Researcher: The bacterial thiol reductase thioredoxin poses a mixed problem at this site. Trp48, Met89, Ile107, Met116 and Leu119 offer greasy surface, yet Asp108, Glu112 and Glu126 put negative charge beside it, and the loops around Ser90 and Gly117 expose polar backbone. A binder has to satisfy all of that at once. Our starting point is a 74-residue minibinder that lays helix 1, a loop and the start of helix 2 across the site.

Target sequence: MQFKIPISYRQNSKRRFENMIKVLEKLEDFVAIIKEDKNVLVDFYATWCGPCRMMGRVMEEIEDEEKDITFLKVDTDEFPEIAQQFGVMSIPMMVPFKNGTRVHAVIDGAKEEVIMGALPEETFKEVLNDTFRA
Starting binder sequence: QKKRNLSPKQKRYYKIQVINALRNYEAGYRPPKAEEFLKELVKRIEPLFSEEDLDEYFTEEEKELYYKYKKKFQ

The predicted pose of the binder on its target:
Amino acid sequence: MQFKIPISYRQNSKRRFENMIKVLEKLEDFVAIIKEDKNVLVDFYATWCGPCRMMGRVMEEIEDEEKDITFLKVDTDEFPEIAQQFGVMSIPMMVPFKNGTRVHAVIDGAKEEVIMGALPEETFKEVLNDTFRA
Amino acid sequence: QKKRNLSPKQKRYYKIQVINALRNYEAGYRPPKAEEFLKELVKRIEPLFSEEDLDEYFTEEEKELYYKYKKKFQ
């Protein structure tokens, strides 16, 4: 019987060349991923949050099209200190970083500090393009 | 005196923003100063939507939720 792709096989993929949905497991990995990956979208979520689960599904649907962006998911219940540091008042809340530096999200031509709320797939792709590739 | 020059995409985004925040609050997500944040968010959103805009961009359920908290935070 074929098991799912082993974790070690996934670790052989070079993260800096592929879109990857990552779930934060350790506090120290948060800074490391942001500093090392070219484009990172931090996604603050919780397991009880329906719109957060919808955004997770959207990210899965588009990851092959968005290979240059790392989606770093941070559970606000597991990492409340990070959520507090970023002032997370509503979830999902997404924060873009380019080359280790926080940048503004661009939503329909307007600069926003964060992306707040779940976006439809088409809108989300437009926001990603305008934020990371403009 | 009210400006209603937002694009449809901007109106959809701001509706998503306010409704999602209110639903989080109803679900028990209460970070420190959650009510302060929601009060300011509702105040910021209110002038962006005419009555016609509320009918166009909000479902009936969403309007009921919005009006509940608009009244609460007055």

Modeller: The structures and the binding effects here are all computed estimates, and only experiments could confirm them.

Researcher: Take Q10Y + A21G + Y29R. On binder helix 1, Gln10 lightly touches target Asp108 and Ala110, and Ala21 grazes Ser90. In the loop, Tyr29 lies against Trp48 and Met89 and hydrogen-bonds to the backbone of Val88. Does this mutant weaken the interaction?

Modeller: Yes, by a large margin in the predictions. The model finds no reliable placement for it, so there are no new contacts to read. Arg29 lacks the aromatic ring that faces Trp48, which may contribute, but the three substitutions aren't separated.

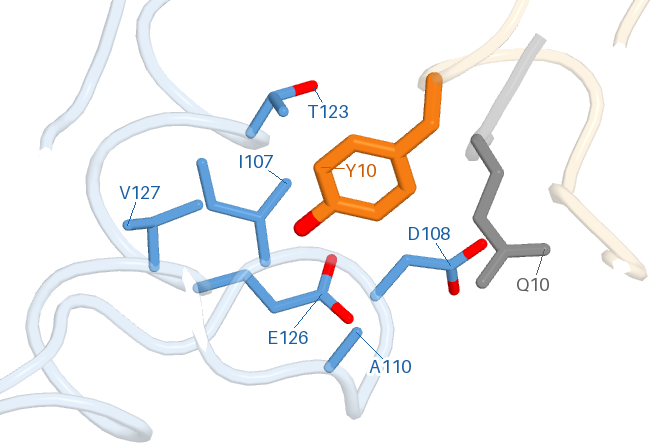
Close-up of Q10Y near target Asp108, Ala110 and Glu126, with the old side chain gray, the new one orange and the target's residues blue. Only one of the repeated predictions is pictured each time, with dashes for its possible hydrogen bonds; some don't hold up in repeat predictions, and the text doesn't count them.

Researcher: Next, K9R + N24G on the same starting design. Lys9 contacts Asp108 and forms a salt bridge with Glu126; Asn24, further along helix 1, hydrogen-bonds to Ser90 and to the backbone of Ile91. Is this a gain or a loss for binding, in your view?

Modeller: Seemingly a loss, and a large one as modelled. Again the pose is unreliable. Arg9 keeps the positive charge, whereas Gly24 has no side chain to make Asn24's hydrogen bonds; that is a plausible factor, not an isolated one.

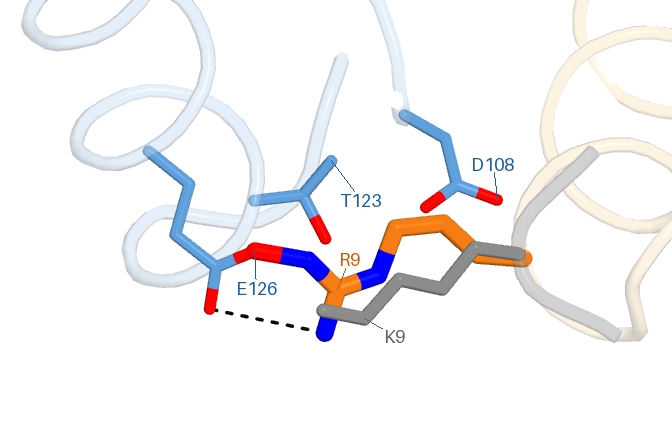
Close-up of K9R near target Asp108, Thr123 and Glu126.

Researcher: True or false: Q10R + Q17K would cost the starting design some of its binding? Gln10 has only its light touch on Asp108 and Ala110, while Gln17, also on helix 1, rests on Met116.

Modeller: False; the mutant is predicted to gain binding, so both substitutions enter the running best. Arg10 now sits firmly against Asp108 and Ala110, and Lys17 keeps Met116. Positive charge probably suits this acidic stretch, though the two changes come together.

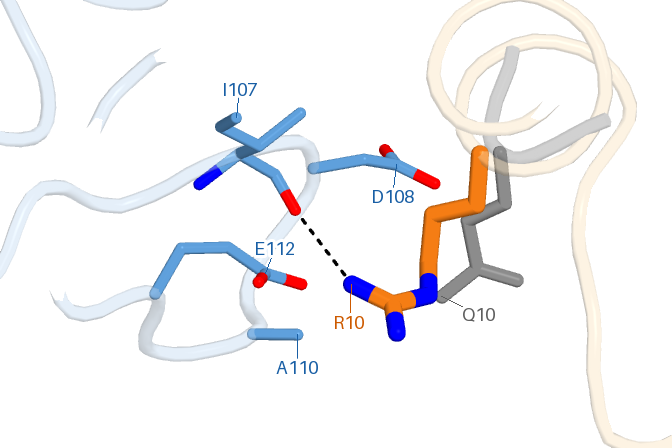
Close-up of Q10R near target Ile107, Asp108, Ala110 and Glu112.

Researcher: If I16W + K17H were made on that design, would the result be a stronger or weaker binder? Ile16 on helix 1 packs against Gly117, and Lys17 against Met116.

Modeller: Much weaker, by prediction. Trp16 merely brushes Ala118, while His17 stays on Met116. Nearby, Tyr13 loses its packing on Glu112, and Asn20 loses Gly117 and its hydrogen bond to Ser90. Trp16 may simply be too bulky for this spot.

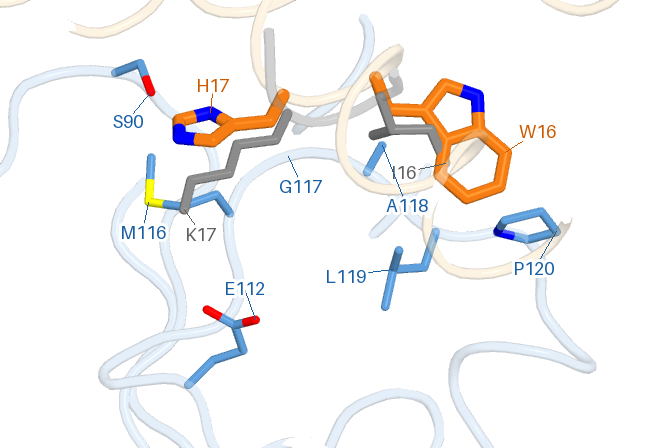
Close-up of I16W and K17H near target Met116, Gly117 and Ala118.

Researcher: Is R10A + N20R + A34M an improvement over the running best? Arg10 packs on Asp108 and Ala110. Asn20 hydrogen-bonds to Ser90 and the backbone of Ile91 and sits on Gly117. Ala34, on helix 2, just reaches Met89.

Modeller: No, it's a large step backward in the predictions, without a trustworthy pose. Arg20 is far bulkier than Asn20 beside Gly117, which could hurt, but Ala10 and Met34 change too.

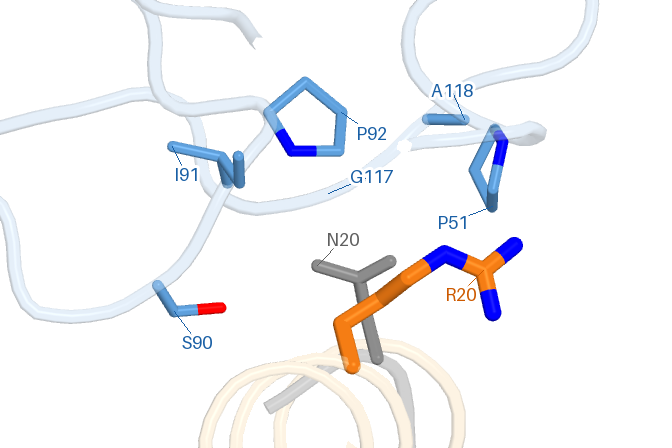
Close-up of N20R near target Ser90, Ile91 and Gly117.

Researcher: Does Y13W + A21K weaken the interaction? Tyr13, on helix 1, packs on Ile107, Glu112 and Leu119 and hydrogen-bonds to the backbone of Met116. Ala21 still only grazes Ser90.

Modeller: Yes, the predicted weakening is large, and no dependable pose emerges. Trp13 is bulkier than tyrosine and lacks its hydroxyl, so it may fit poorly, though Lys21 could share the blame.

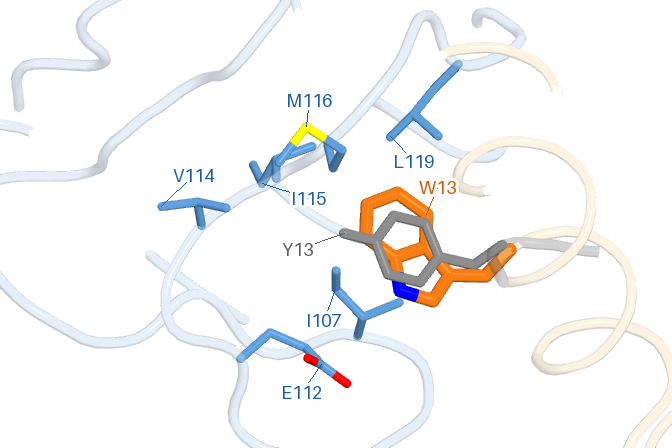
Close-up of Y13W near target Ile107, Glu112, Met116 and Leu119.

Researcher: And I16V + N20M + A21G, gain or loss? Ile16 covers Gly117, Asn20 holds Ser90, Ile91 and Gly117, and Ala21 has its slight contact with Ser90.

Modeller: Seemingly a loss, again large by prediction, and the mutant's placement can't be trusted. Glycine at 21 may loosen helix 1, but nothing here separates it from the other two substitutions.

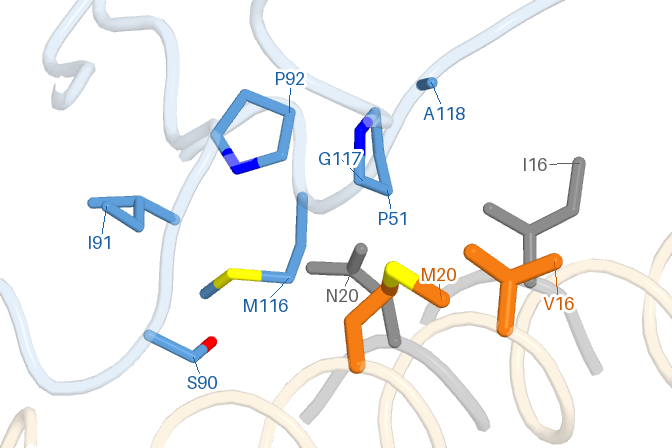
Close-up of N20M and I16V near target Ser90, Ile91 and Gly117.

Researcher: True or false: N20T + K33G would cost the running best some of its binding? Asn20 has those two hydrogen bonds and its Gly117 contact; Lys33, in the loop between the helices, scarcely meets Met89.

Modeller: False; a gain is predicted, and both substitutions are carried forward. Thr20 keeps Gly117 but drops both hydrogen bonds, and Gly33 still has only a faint contact with Met89. The contacts don't explain the improvement. They do suggest that Asn20's hydrogen bonds are dispensable in this setting.

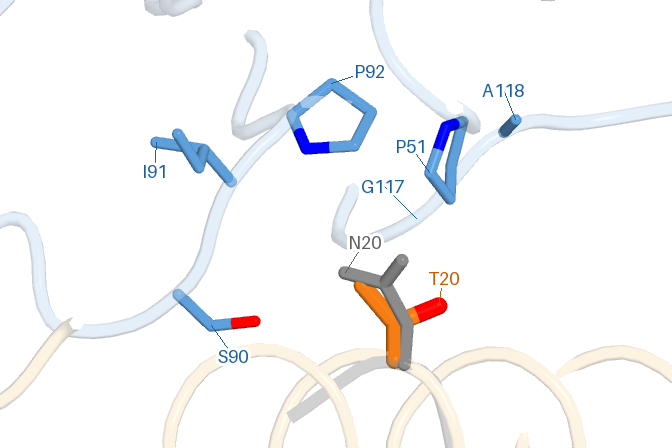
Close-up of N20T near target Ser90, Ile91 and Gly117.

Researcher: With K17Y + P31L + G33N, would you expect a stronger or weaker binder? Lys17 now pairs with Glu112 as well as resting on Met116, Pro31 in the loop packs on Met89, and Gly33 does little.

Modeller: Much weaker, as computed. Tyr17 keeps Met116 but can't form the salt bridge, which may matter. Leu31 covers Val88 and Met89, and Asn33 adds nothing firm. Tyr29 trades its Val88 hydrogen bond for one to Thr76, and Phe37 on helix 2 leaves Met116.

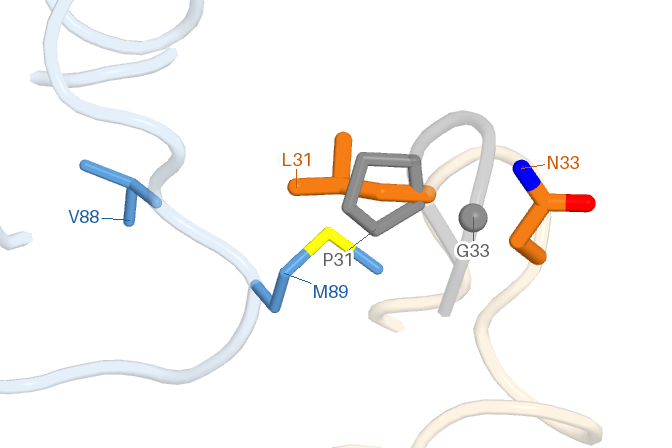
Close-up of P31L and G33N near target Val88 and Met89.

Researcher: Is Y13M + R23H + N24S an improvement over the running best? Tyr13 has its packing and its Met116 backbone hydrogen bond, Arg23 on helix 1 has no steady target contact, and Asn24 bonds to Ser90 and the backbone of Ile91.

Modeller: No, the predictions put it far behind. Met13 keeps Ile107 and Leu119 but loses Glu112 and the hydrogen bond, which its side chain can't replace. Ser24 retains the Ile91 bond and only packs on Ser90. His23 still touches nothing steadily. The causes remain entangled.

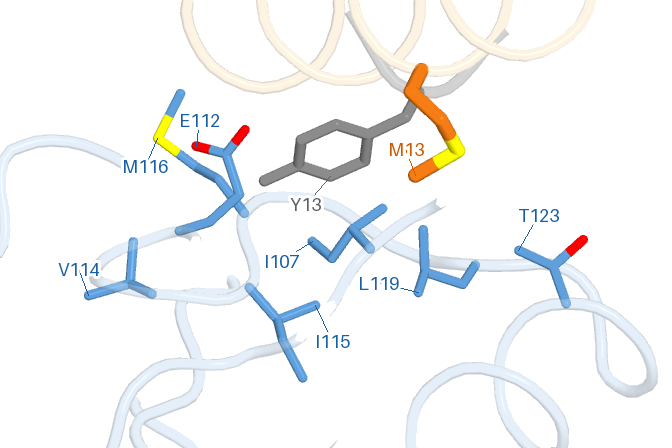
Close-up of Y13M near target Ile107, Glu112, Met116 and Leu119.

Researcher: Does K9L + A34Q weaken the interaction? Lys9 contacts Asp108 and pairs with Glu126, and Ala34 barely meets Met89.

Modeller: No, binding is predicted to be essentially unaffected, and the running best stays as it is. Leu9 still lies on Asp108 but gives up the salt bridge. Gln34 makes fuller contact with Met89, and Ala27 on helix 1 now reaches Trp48, which may offset the lost charge pair.

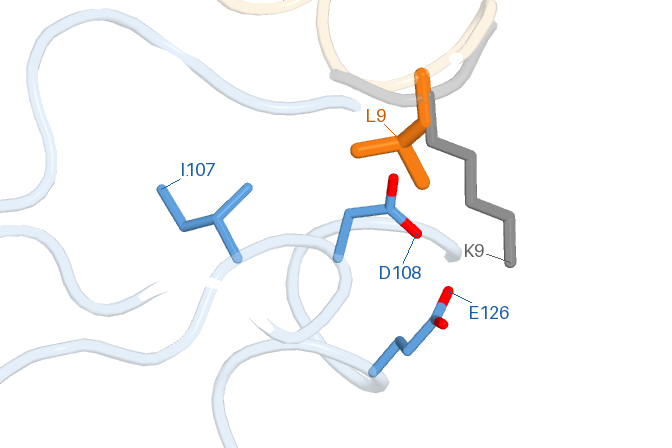
Close-up of K9L near target Ile107, Asp108 and Glu126.

Researcher: Now Y13I + Y14N + K17V: gain or loss? Besides Tyr13's contacts, Tyr14 hydrogen-bonds to Glu112 and Lys17 forms a salt bridge with it.

Modeller: Seemingly a loss, a plain one by prediction. Ile13 touches Ile107 and Thr123, Asn14 reaches nothing steadily, and Val17 keeps only Met116. Glu112 loses its contacts with all three residues, a likely part of the cost.

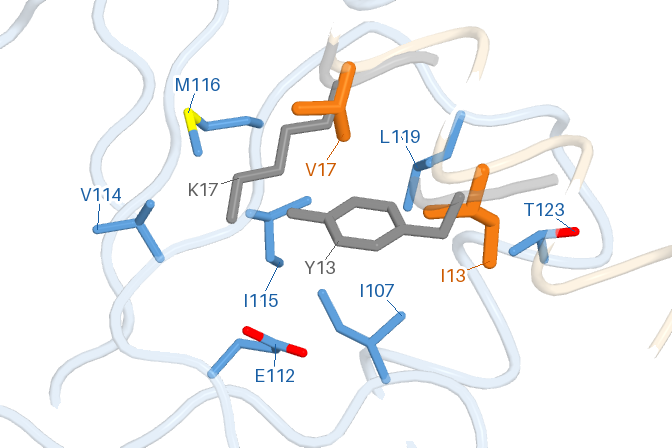
Close-up of Y13I and K17V near target Ile107, Glu112, Met116 and Thr123.

Researcher: True or false: R10E + Y13I + F37R would cost the running best binding? Arg10 lies on Asp108 and Ala110, Tyr13 holds its usual cluster, and Phe37 packs on Met89 and Met116.

Modeller: True, with a large predicted loss and no reliable pose. Glu10 would put negative charge near Asp108, so repulsion is a reasonable suspicion, but all three positions change at once.

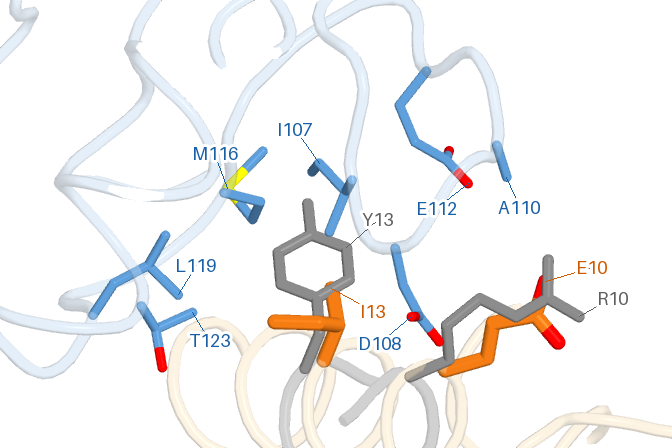
Close-up of Y13I and R10E near target Ile107, Asp108, Glu112 and Leu119.

Researcher: If R23Q + A34V + P47E were made, would the binder be stronger or weaker? Arg23, and Pro47 on helix 2, have no steady target contact, and Ala34 only skims Met89.

Modeller: Stronger, as predicted, and all three substitutions join the running best. Their own contacts hardly change. Elsewhere, Tyr13 adds a hydrogen bond to the backbone of Val114, Ala27 packs on Trp48 and Phe37 reaches Ser90, while Tyr14 loses Glu112. Why these substitutions bring that about isn't clear.

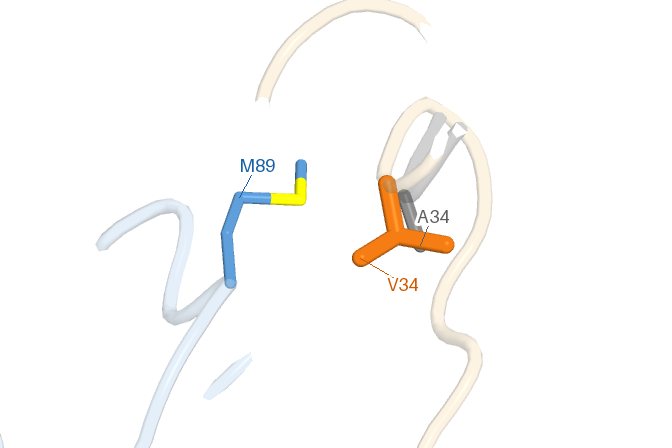
Close-up of A34V near target Met89.

Researcher: Is Y13F + N24D + P32G an improvement over the running best? Tyr13 now bonds to the backbones of both Val114 and Met116, Asn24 to Ser90 and the backbone of Ile91, and Pro32 in the loop faintly touches Met89.

Modeller: No, it's a large step backward by prediction. Phe13 keeps Ile107 and Leu119 and gains Thr123 and Val127, but without the hydroxyl both hydrogen bonds go, a likely contributor. Asp24 keeps its bonds and Gly32 its faint touch. Lys17 also loses its salt bridge with Glu112.

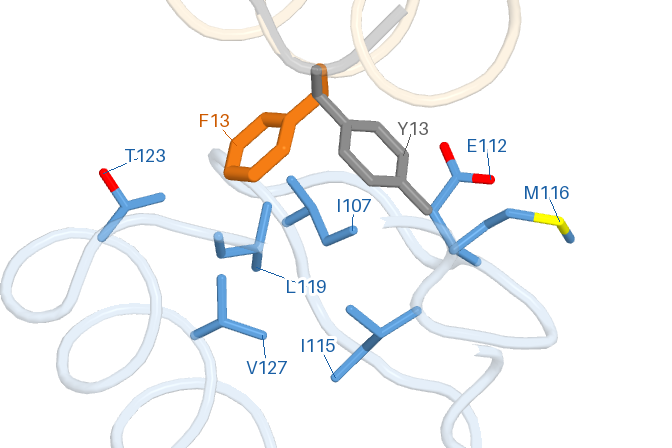
Close-up of Y13F near target Ile107, Glu112, Met116 and Val127.

Researcher: Does R12Q + A27K weaken the interaction? Arg12, on helix 1, has no steady target contact; Ala27 packs on Trp48.

Modeller: No, the predicted binding is about the same, so nothing is carried forward. Lys27 still packs on Trp48, Asn24 now touches that ring too, and Gln12 remains without a partner. Keeping the Trp48 contact fits the unchanged result.

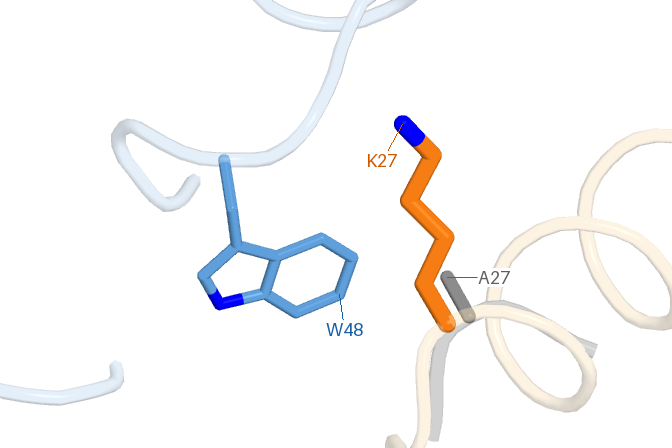
Close-up of A27K near target Trp48.

Researcher: And R12Q + P32G, gain or loss? Arg12 is idle at the interface, and Pro32 has just its slight Met89 contact.

Modeller: Seemingly neither; the predictions call it a wash, and the running best stands. Gln12 and Gly32 behave like the residues they replace. Lys17's salt bridge with Glu112 disappears without visible penalty, so that pairing alone may not be decisive.

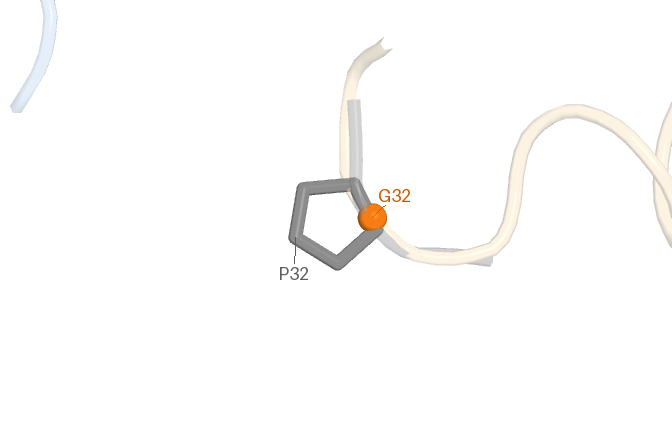
Close-up of P32G, with no target residue close enough to be drawn.

Researcher: True or false: Y13L + Y29F + F37Y would cost the binder some of its binding? Tyr13 has its packing and two backbone bonds, Tyr29 packs on Trp48 and Met89 and bonds to Val88's backbone, and Phe37 covers Met89, Ser90 and Met116.

Modeller: True, a plain loss is predicted. Leu13 has only weak contact with Ile107, Leu119 and Thr123. Phe29 keeps the packing but loses the Val88 bond, and Tyr37 keeps only Met89. Losing two tyrosine hydroxyls from helix 1 and the loop may explain part of it.

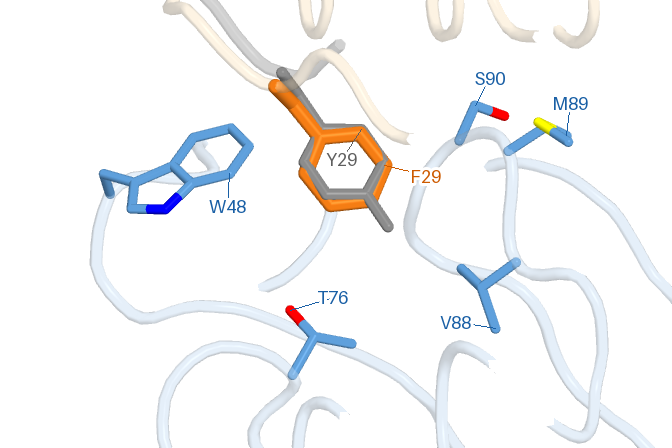
Close-up of Y29F near target Trp48, Val88 and Met89.

Researcher: If R12Q + I45V were made, would it be stronger or weaker? Neither Arg12 nor Ile45, on helix 2, has a steady target contact.

Modeller: Neither; it is predicted to be comparable, and the running best is kept. Gln12 and Val45 also stay clear of the target. A few contacts of Tyr13, Lys17 and Phe37 drop out, with no clear effect on the prediction.

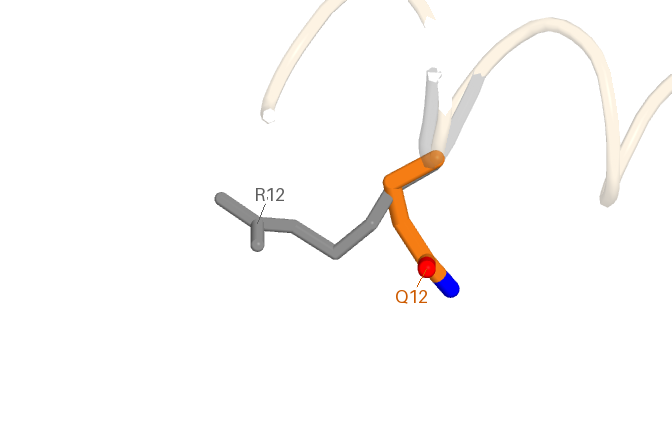
Close-up of R12Q, with no target residue close enough to be drawn.

Researcher: Which design stands at the end?

Modeller: The one carrying Q10R + Q17K + N20T + K33G + R23Q + A34V + P47E, predicted to bind far better than the start.

Final binder sequence: QKKRNLSPKRKRYYKIKVITALQNYEAGYRPPGVEEFLKELVKRIEELFSEEDLDEYFTEEEKELYYKYKKKFQ

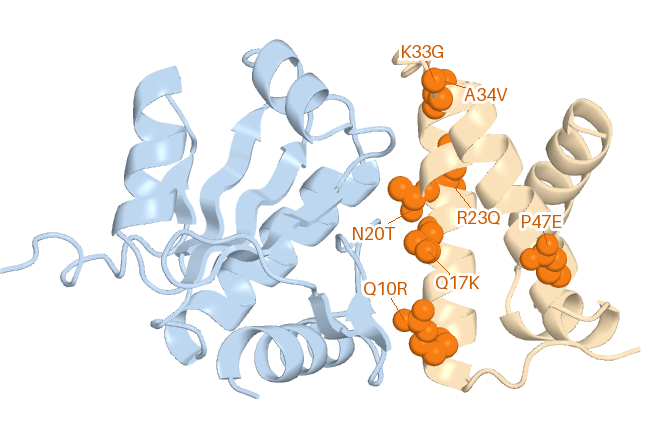
The whole final complex, target pale blue and binder pale orange, with side chains that differ from the start as orange spheres.

Researcher: So what does this target want from a binder?

Modeller: The predictions favor tyrosine at 13, whose ring packs on Ile107 and Leu119 while its hydroxyl reaches the backbones of Val114 and Met116. Trp, Met, Ile, Phe and Leu there all appear in losing mutants, though never alone. They also favor positive charge at 10 and 17, facing Asp108 and Glu112; losing Lys17's salt bridge can be tolerated, but every mutant that removes the residue fares worse.

Researcher: And the rest of the surface?

Modeller: Asn24 looks worth keeping for Ser90 and Ile91, Tyr29 for Trp48, Met89 and Val88, and Phe37 for Met89 and Met116. Near Gly117, Ile16 and a small Thr20 are favored, while bulky Trp16, Arg20 and Met20 are best avoided. So are Gly or Lys at 21, and negative charge at 10. These cautions come from combined substitutions, so each is a lead, not a proven cause. Positions 12, 32 and 45 look forgiving, as does 27 when lysine replaces alanine. Lys9 may be replaceable too, since Leu9 holds level alongside Gln34.